The starting design was a 93-residue minibinder that laid one strand along the edge of a sheet in its target, a PCC domain-containing protein from Sphingomonadaceae, and rested two helices against the sheet's face.

Target: MSAILLKLQPNQDVTEALETAVRDAGMERARIVAAVGSLVEAVVQSPKGLEVVPGPAIEVAALTGEVCANGCSRLHGYMIRQDTGVVHGDLVRGRNAVGVTFELLLTSMDGAR

Starting binder: MKKPYIYYKINTPEEFFKFLIFMFKKAFRKYLRLMKRFKKPGPGSPKTRKELRGIAKRQLKNMFKEIKKMNKLFGGVGEFDFDDFDEFLDSIR

A model of the two together, with the target as the first chain:
């Protein structure tokens, strides 16, 4: 079994930081088992279009998907919009910086494929 | 140059089970805090609570599946009775 527990640094893009971590751990692909954290601002893409969830502190209710070392990650996030609702969609690369904390548990998918 | 993360490599199933439980508890506590925030009257509060409950249930259920698998391996029994997951969620509302 190959897995990693991650704590992302503040102000780092979630997608890019995860890809770097997966690559550095010697994995090609990893599945997100659990994620708990917040963002400075969130930007997601859905069939309805691009949606910006303005900060300064966006709680992430859930983050799912696969992290790929080669940059083909597809991550889907569920964000809380200032107590008014939930916004969800695919994380736009480079637009979803970690707020204070963001912790994840990933498992390698290399052995399953 | 600072790395954008800190990581701990998990090499044993026992370590994975410990950290899975750790993350489950953190996710569950966050869910409880979020549910409190939407308890007060306001536009969209009941719809938001229903939506949030659905999201949290899906996320926690996925982790619960992994916990159930690992708990069987380690013979653990306790507060995470896997046959009663939905009842467990309801009991802590």
């Amino acid at each position: 079994m190959s897995a990693i527990l991650l704590k992302l640094q503040p102000n780092q893009d979630v997608t890019e930081a995860l890809e770097t971590a997966v690559r550095d751990a010697g994995m090609e692909r990893a599945r997100i088992v659990a994620a708990v954290g917040s963002l400075v601002e969130a930007v997601v893409q859905s069939p309805k279009g691009l949606e910006v969830v303005p900060g300064p502190a966006i709680e992430v209710a859930a983050l799912t998907g696969e992290v790929c070392a080669n940059g083909c990650s597809r991550l889907h996030g569920y964000m809380i919009r200032q107590d008014t609702g939930v916004v969800h969609g695919d994380l736009v690369r480079g637009r979803n910086a970690v707020g204070v904390t963001f912790e994840l548990l990933l498992t390698s998918m290399d052995g399953a494929r | 140059m600072k790395k954008p993360y800190i990581y701990y490599k998990i090499n044993t199933p026992e370590e994975f089970f410990k950290f899975l439980i750790f993350m489950f508890k953190k996710a569950f506590r966050k869910y409880l805090r979020l549910m409190k925030r939407f308890k007060k009257p306001g536009p969209g509060s009941p719809k938001t609570r229903k939506e949030l409950r659905g999201i949290a249930k899906r996320q926690l259920k996925n982790m619960f599946k992994e916990i159930k698998k690992m708990n069987k391996l380690f013979g653990g029994v306790g507060e995470f009775d896997f046959d009663d997951f939905d009842e467990f969620l309801d009991s802590i509302r």

The binder's strand paired through its backbone with target A3, L5 and K7. Its first helix ran from a hydrophobic patch around target L105 toward the acidic E103 and E59, and its second covered target A61, Y78 and V86. All structures and outcomes here came from computation, with nothing measured in an assay. Each variant made replacements in the best binder so far, called the reference.

The first variant combined F38H and E66K. Binder F38 had rested on target I80 and D83, while E66 had no steady partner. The predicted call on binding was no change, and the reference stayed. H38 met target Q82 instead and K66 stayed free, suggesting that neither original side chain was essential.

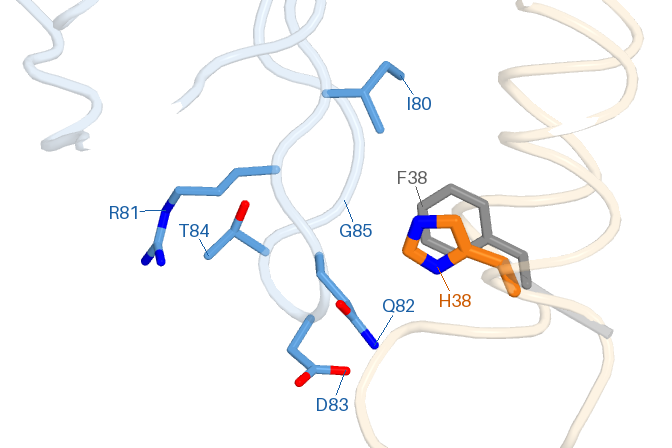
F38H near target I80, Q82 and D83, with the old side chain gray, the new one orange and target residues blue. These views use one predicted model apiece and draw its polar contacts as dashes; the text goes by what most predictions agree on, which may be fewer bonds.

M23P and A27E altered the first helix, where M23 had nestled among target L5, A34 to V36, E103 and L104, and A27 had grazed V36. Carrying both, the modelled complex appeared far less stable. P23 lost those contacts, and E27 sat beside target E103. A helix-breaking proline and repulsion between like charges could each have contributed.

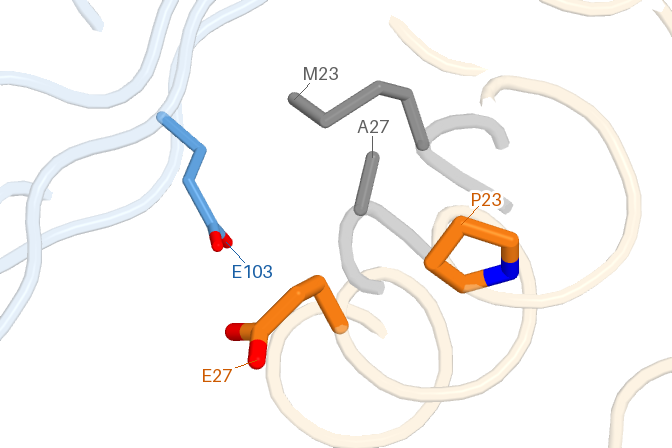
M23P and A27E near target E103, with the old binder laid onto the new pose.

Next came K3L, F19L, A27G and I55N. I55 had covered target A61, Y78 and V86, F19 had met L5, and K3 and A27 had made only glancing contacts. Introduced into the reference, they produced a large predicted loss in binding. L19 still reached target L5, but N55 kept only Y78. A polar residue on that greasy patch probably hurt, as might glycine within a helix.

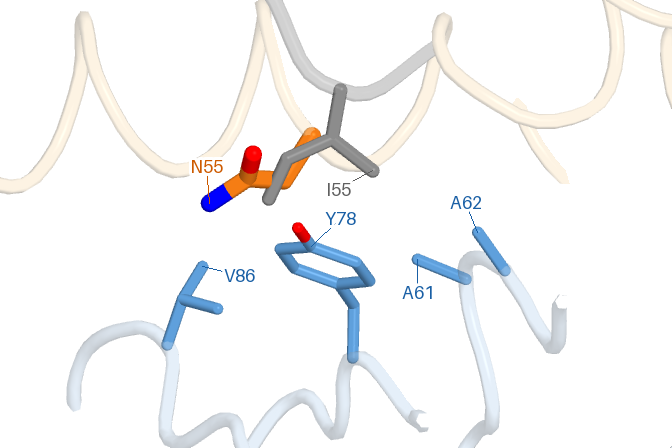
I55N beside target A61, Y78 and V86.

I6D and I10V changed strand residues whose backbones had bonded to target K7 and A3, with I10 also contacting A3 and I4. This variant was predicted to be neither a stronger nor a weaker binder. Those contacts survived, and D6 added a hydrogen bond to target Q9. Backbone pairing can accommodate varied side chains, which likely explained the tolerance.

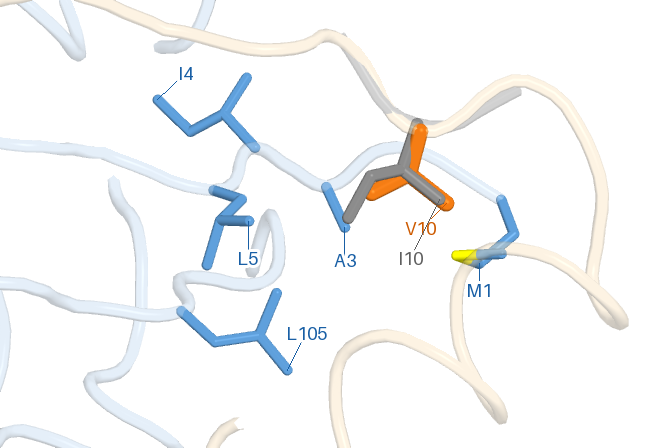
I10V beside target A3 and I4.

K3Q and K30I removed two lysines. K3 had skimmed target Q9 and D24; K30 had lain along V36, formed a salt bridge with E59 and bonded to the G37 and V60 backbone. Predicted binding was steady. I30 retained only target V36, but binder R33 took over the salt bridge, perhaps compensating.

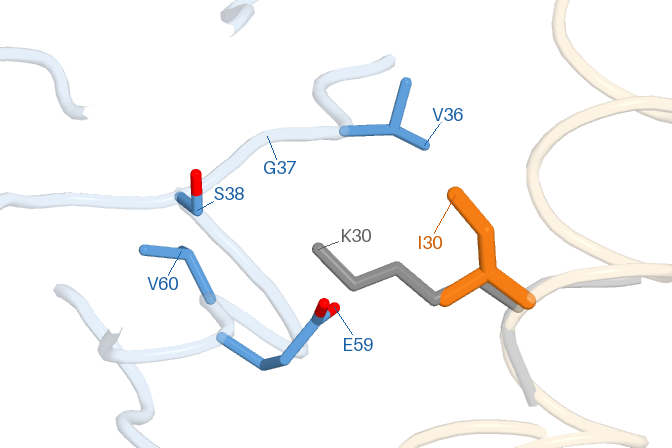
K30I near target V36, G37 and E59.

F16N and E51Y followed. F16 had sat among target M1, A3, L105 and T107, and E51 against V86. The computed call was a loss in binding. Y51 added target Y78, while N16 held no steady contact, so the vacated hydrophobic patch seemed the likelier cause.

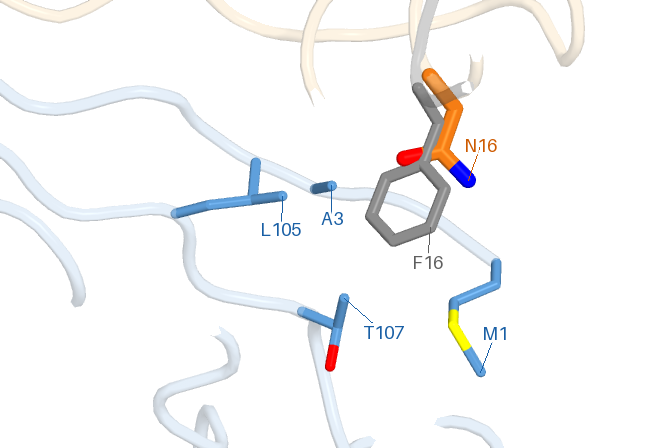
F16N near target M1, A3, L105 and T107.

Another variant joined K3E, F16D, K30F and Q59L. Besides the K3, F16 and K30 contacts just described, Q59 had touched target A62 and bonded to the A61 backbone. The predicted complex appeared far less stable. D16 only brushed target A3, and F30 and L59 lacked their predecessors' polar bonds. Charge on the hydrophobic patch was a plausible culprit, though not isolated.

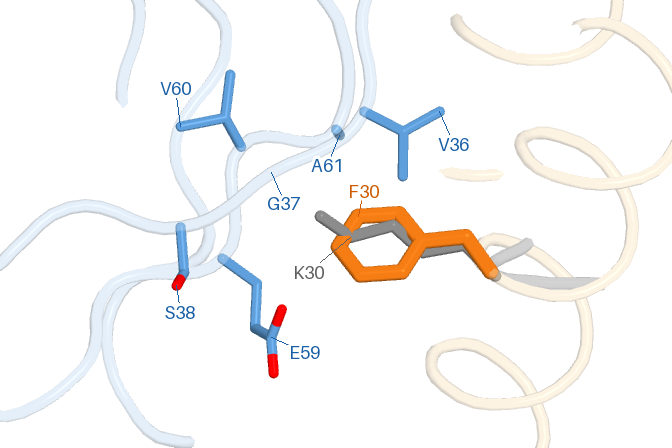
K30F near target V36, G37 and E59.

N11V, L34H, F38H and E51D came together. N11 had grazed target M1, L34 had touched E59 and I80, F38 had met I80 and D83, and E51 had met V86. They produced a predicted loss in binding. The pose shifted: V11 paired with target A3 and H38 met T84, while H34 and D51 had no steady partners. F38H had been tolerated earlier, pointing toward the other replacements or their combination.

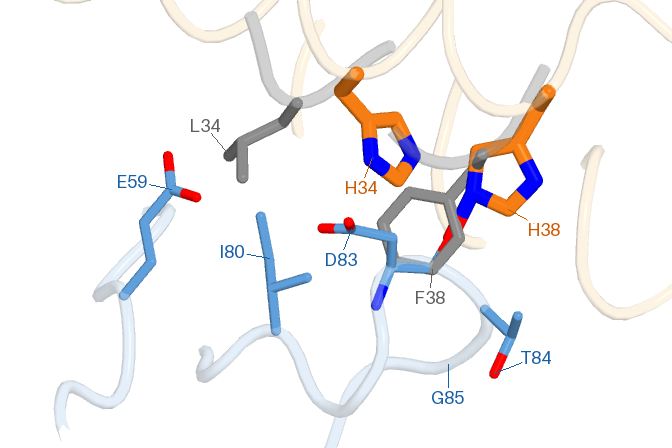
F38H and L34H near target E59, I80 and T84.

F22Y and N62K replaced two residues with no steady target contact. This variant was the stronger binder by prediction and became the reference. Y22 lay against target L5 and E103, hydrogen bonding to the latter, while K62 remained free. Binder Y31 also gained a bond to the target's A61 backbone. The added hydroxyl probably helped, although F22Y was never tried alone.

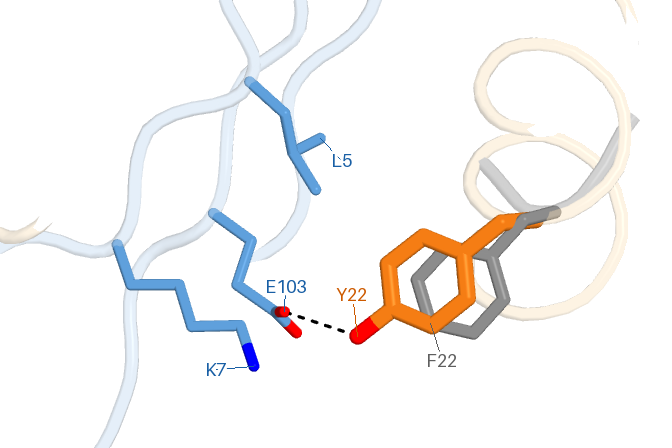
F22Y beside target L5 and E103.

P4L, K9P, Y22F and L34A were made in this new reference. P4 had bonded to target Q9 and touched Q12, A17 and T20; K9 had skimmed S2 to I4, Y22 had held L5 and E103, and L34 had met E59. Predicted binding was lower. L4 preserved its contacts and A34 met target I80, but F22 disengaged. Losing the hydroxyl could have mattered, as could a proline in the pairing strand.

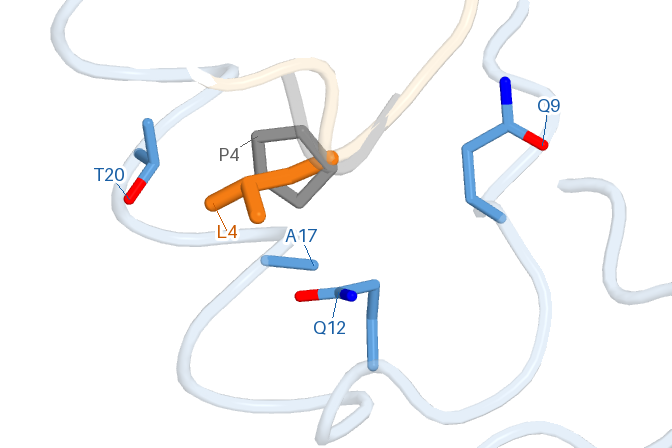
P4L beside target Q9, Q12, A17 and T20.

P4A and E51A trimmed that same P4, along with E51, which now both touched target V86 and bonded to its backbone. The predicted call was no change. A4 only grazed target K7 and Q9, and A51 touched V86 without the bond, so the lost interactions appeared dispensable.

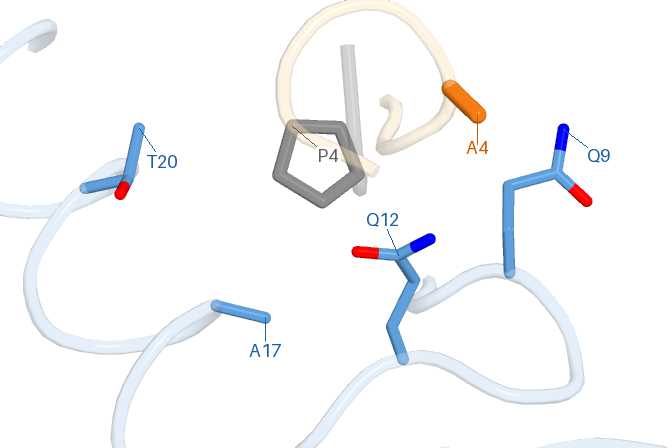
P4A near target Q9, Q12, A17 and T20.

K3N and F38H came next, at positions where K3 now formed a salt bridge with target D24 and F38 lay against I80 and D83. The modelled complex appeared as stable as the reference. N3 lost the bridge and H38 kept only target I80, suggesting that these outlying contacts counted for little.

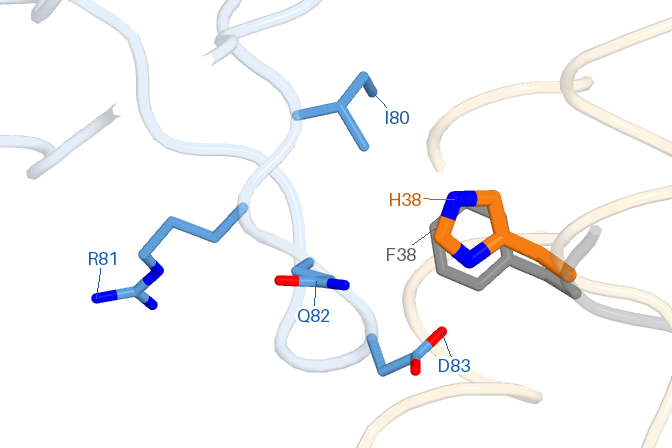
F38H near target I80 and D83.

Y5F and L20K were then paired. Y5 had lain among target L6, L8, T20 and A21 and hydrogen bonded to D24, while L20 had touched L105. They produced a predicted loss in binding. F5 lost the bond and its L6 contact, although binder Y7 now bonded to target D24. K20 still reached target L105, where its charge may have been unwelcome.

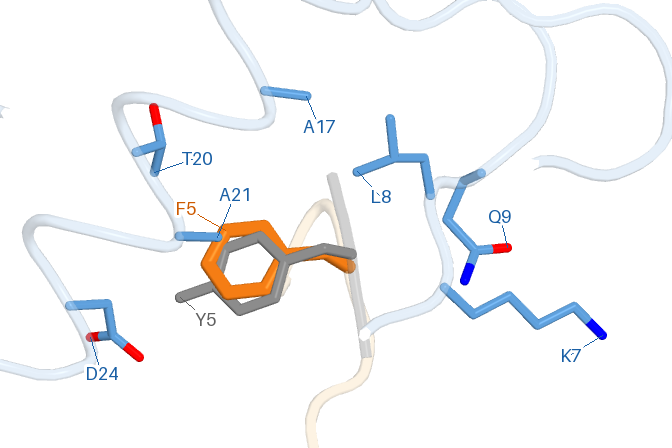
Y5F beside target L8, T20, A21 and D24.

I6V and F19H changed residues that had bonded to the target's K7 backbone and touched its L5, respectively. The variant was computed to bind neither more nor less strongly. Both interactions persisted, presumably because valine suits a strand and histidine still offered a flat ring.

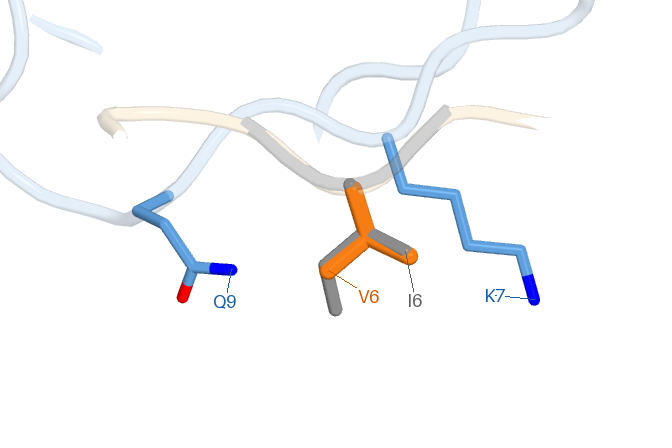
I6V beside target K7 and Q9.

I10F, L20Y, K30I and L52A formed another set. I10 had paired with target A3, L20 had met L105, K30 had engaged V36, G37 and E59, and L52 had brushed A61 and I80. Predicted binding was far lower. The pose shifted, F10 met target L5 instead of pairing with A3, and I30 made no polar bonds. Since K30I had been tolerated before, crowding by the two larger rings was a reasonable suspicion.

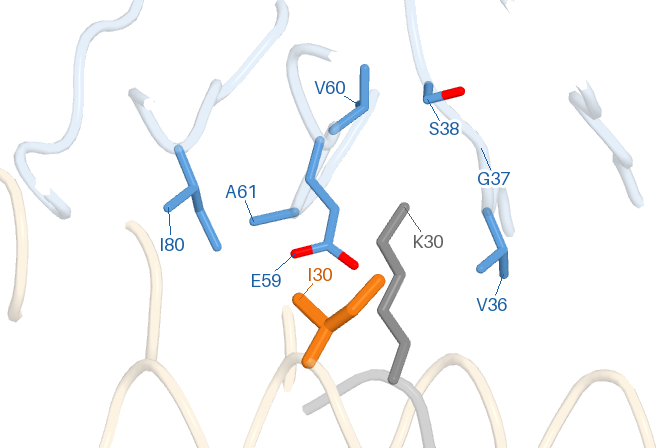
K30I near target V36, G37, E59 and A61.

F16V and F38E removed rings that had covered target M1, A3 and L105, and I80 and D83, respectively. The predicted call was a large loss. V16 reached only target M1, and E38 had no steady partner. Valine was probably too small for the patch, and target D83 may have repelled the glutamate.

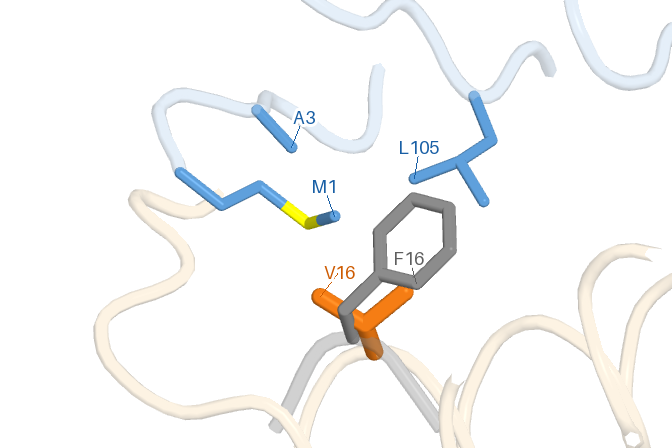
F16V near target M1, A3 and L105.

Y8Q, A27Q, S45A and E66R were tried together. Y8 had paired with target L5 and rested against it, A27 had grazed V36, S45 had grazed D83, and E66 had been free. The modelled complex appeared more stable, and this variant became the reference. Q8 kept the backbone bond, Q27 settled against target V36, A45 still skimmed D83, and R66 brushed M1 and V33. Longer reach without negative charge may have suited position 27, but no replacement could be credited alone.

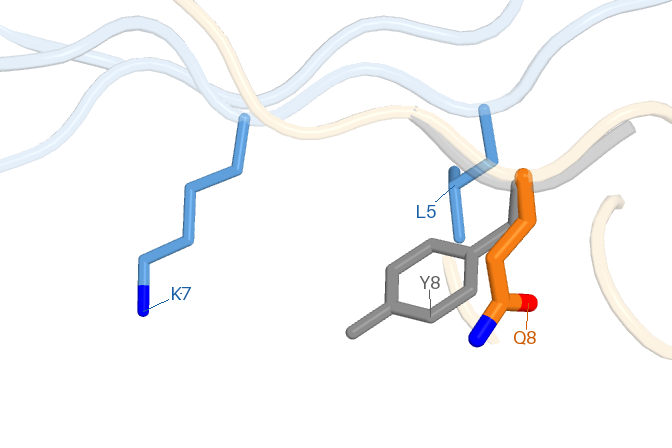
Y8Q beside target L5 and K7.

Y5E, I6M, Y31W and A45S followed. Y5 had filled its site beside target L8 and D24, I6 had paired with K7, Y31 had bonded to the A61 backbone, and A45 had skimmed D83. They produced no net change in predicted binding. M6 kept its pairing, but E5 largely withdrew, and W31 and S45 had no steady contacts. Binder Y7 bonded to target D24, perhaps compensating. This tolerance at position 5 made L20K the likelier cause of the earlier loss with Y5F.

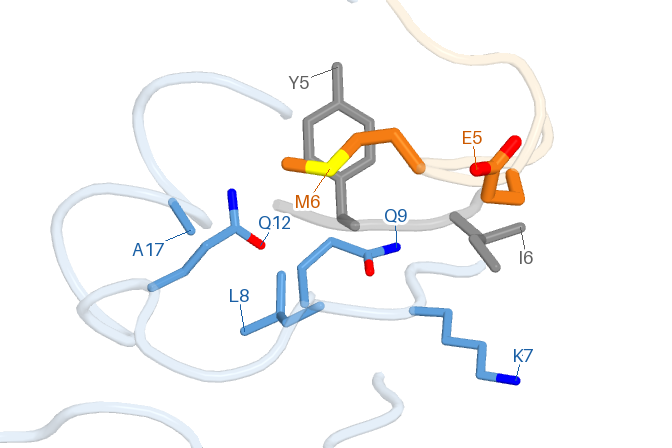
Y5E and I6M near target K7, L8 and Q9, with the old binder laid onto the new pose.

The best design overall carried Y8Q, F22Y, A27Q, S45A, N62K and E66R. It was predicted to bind better than the start, with a confidently modelled interface.

Final binder: MKKPYIYQKINTPEEFFKFLIYMFKKQFRKYLRLMKRFKKPGPGAPKTRKELRGIAKRQLKKMFKRIKKMNKLFGGVGEFDFDDFDEFLDSIR

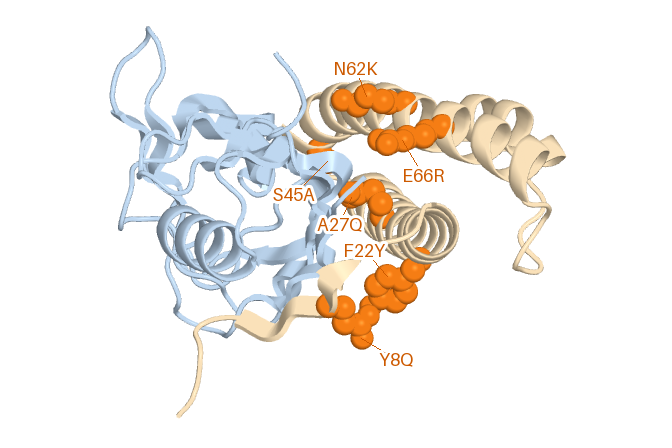
The final complex, with the target pale blue, the binder pale orange and side chains differing from the start as orange spheres.

Taken together, the predictions favored a binder strand paired with target A3, L5 and K7, with side-chain freedom at position 6 and a branched aliphatic residue at 10. Beside it, they favored hydrophobic cover from binder F16, L20 and M23 over target A3, L5 and L105, and from I55 over target A61, Y78 and V86. Every variant that replaced one of those four fared worse, though always alongside other changes. The best design also offered tyrosine at 22 and lysine at 26 to target E103, and neutral glutamine at 27 to target V36. Binder positions 3, 4, 5, 30, 38 and 51 each tolerated some change. The predictions argued against small or polar residues on the hydrophobic patches, acids beside target E103 or D83, bulky rings at binder 10 and 20, and proline within the pairing strand or first helix.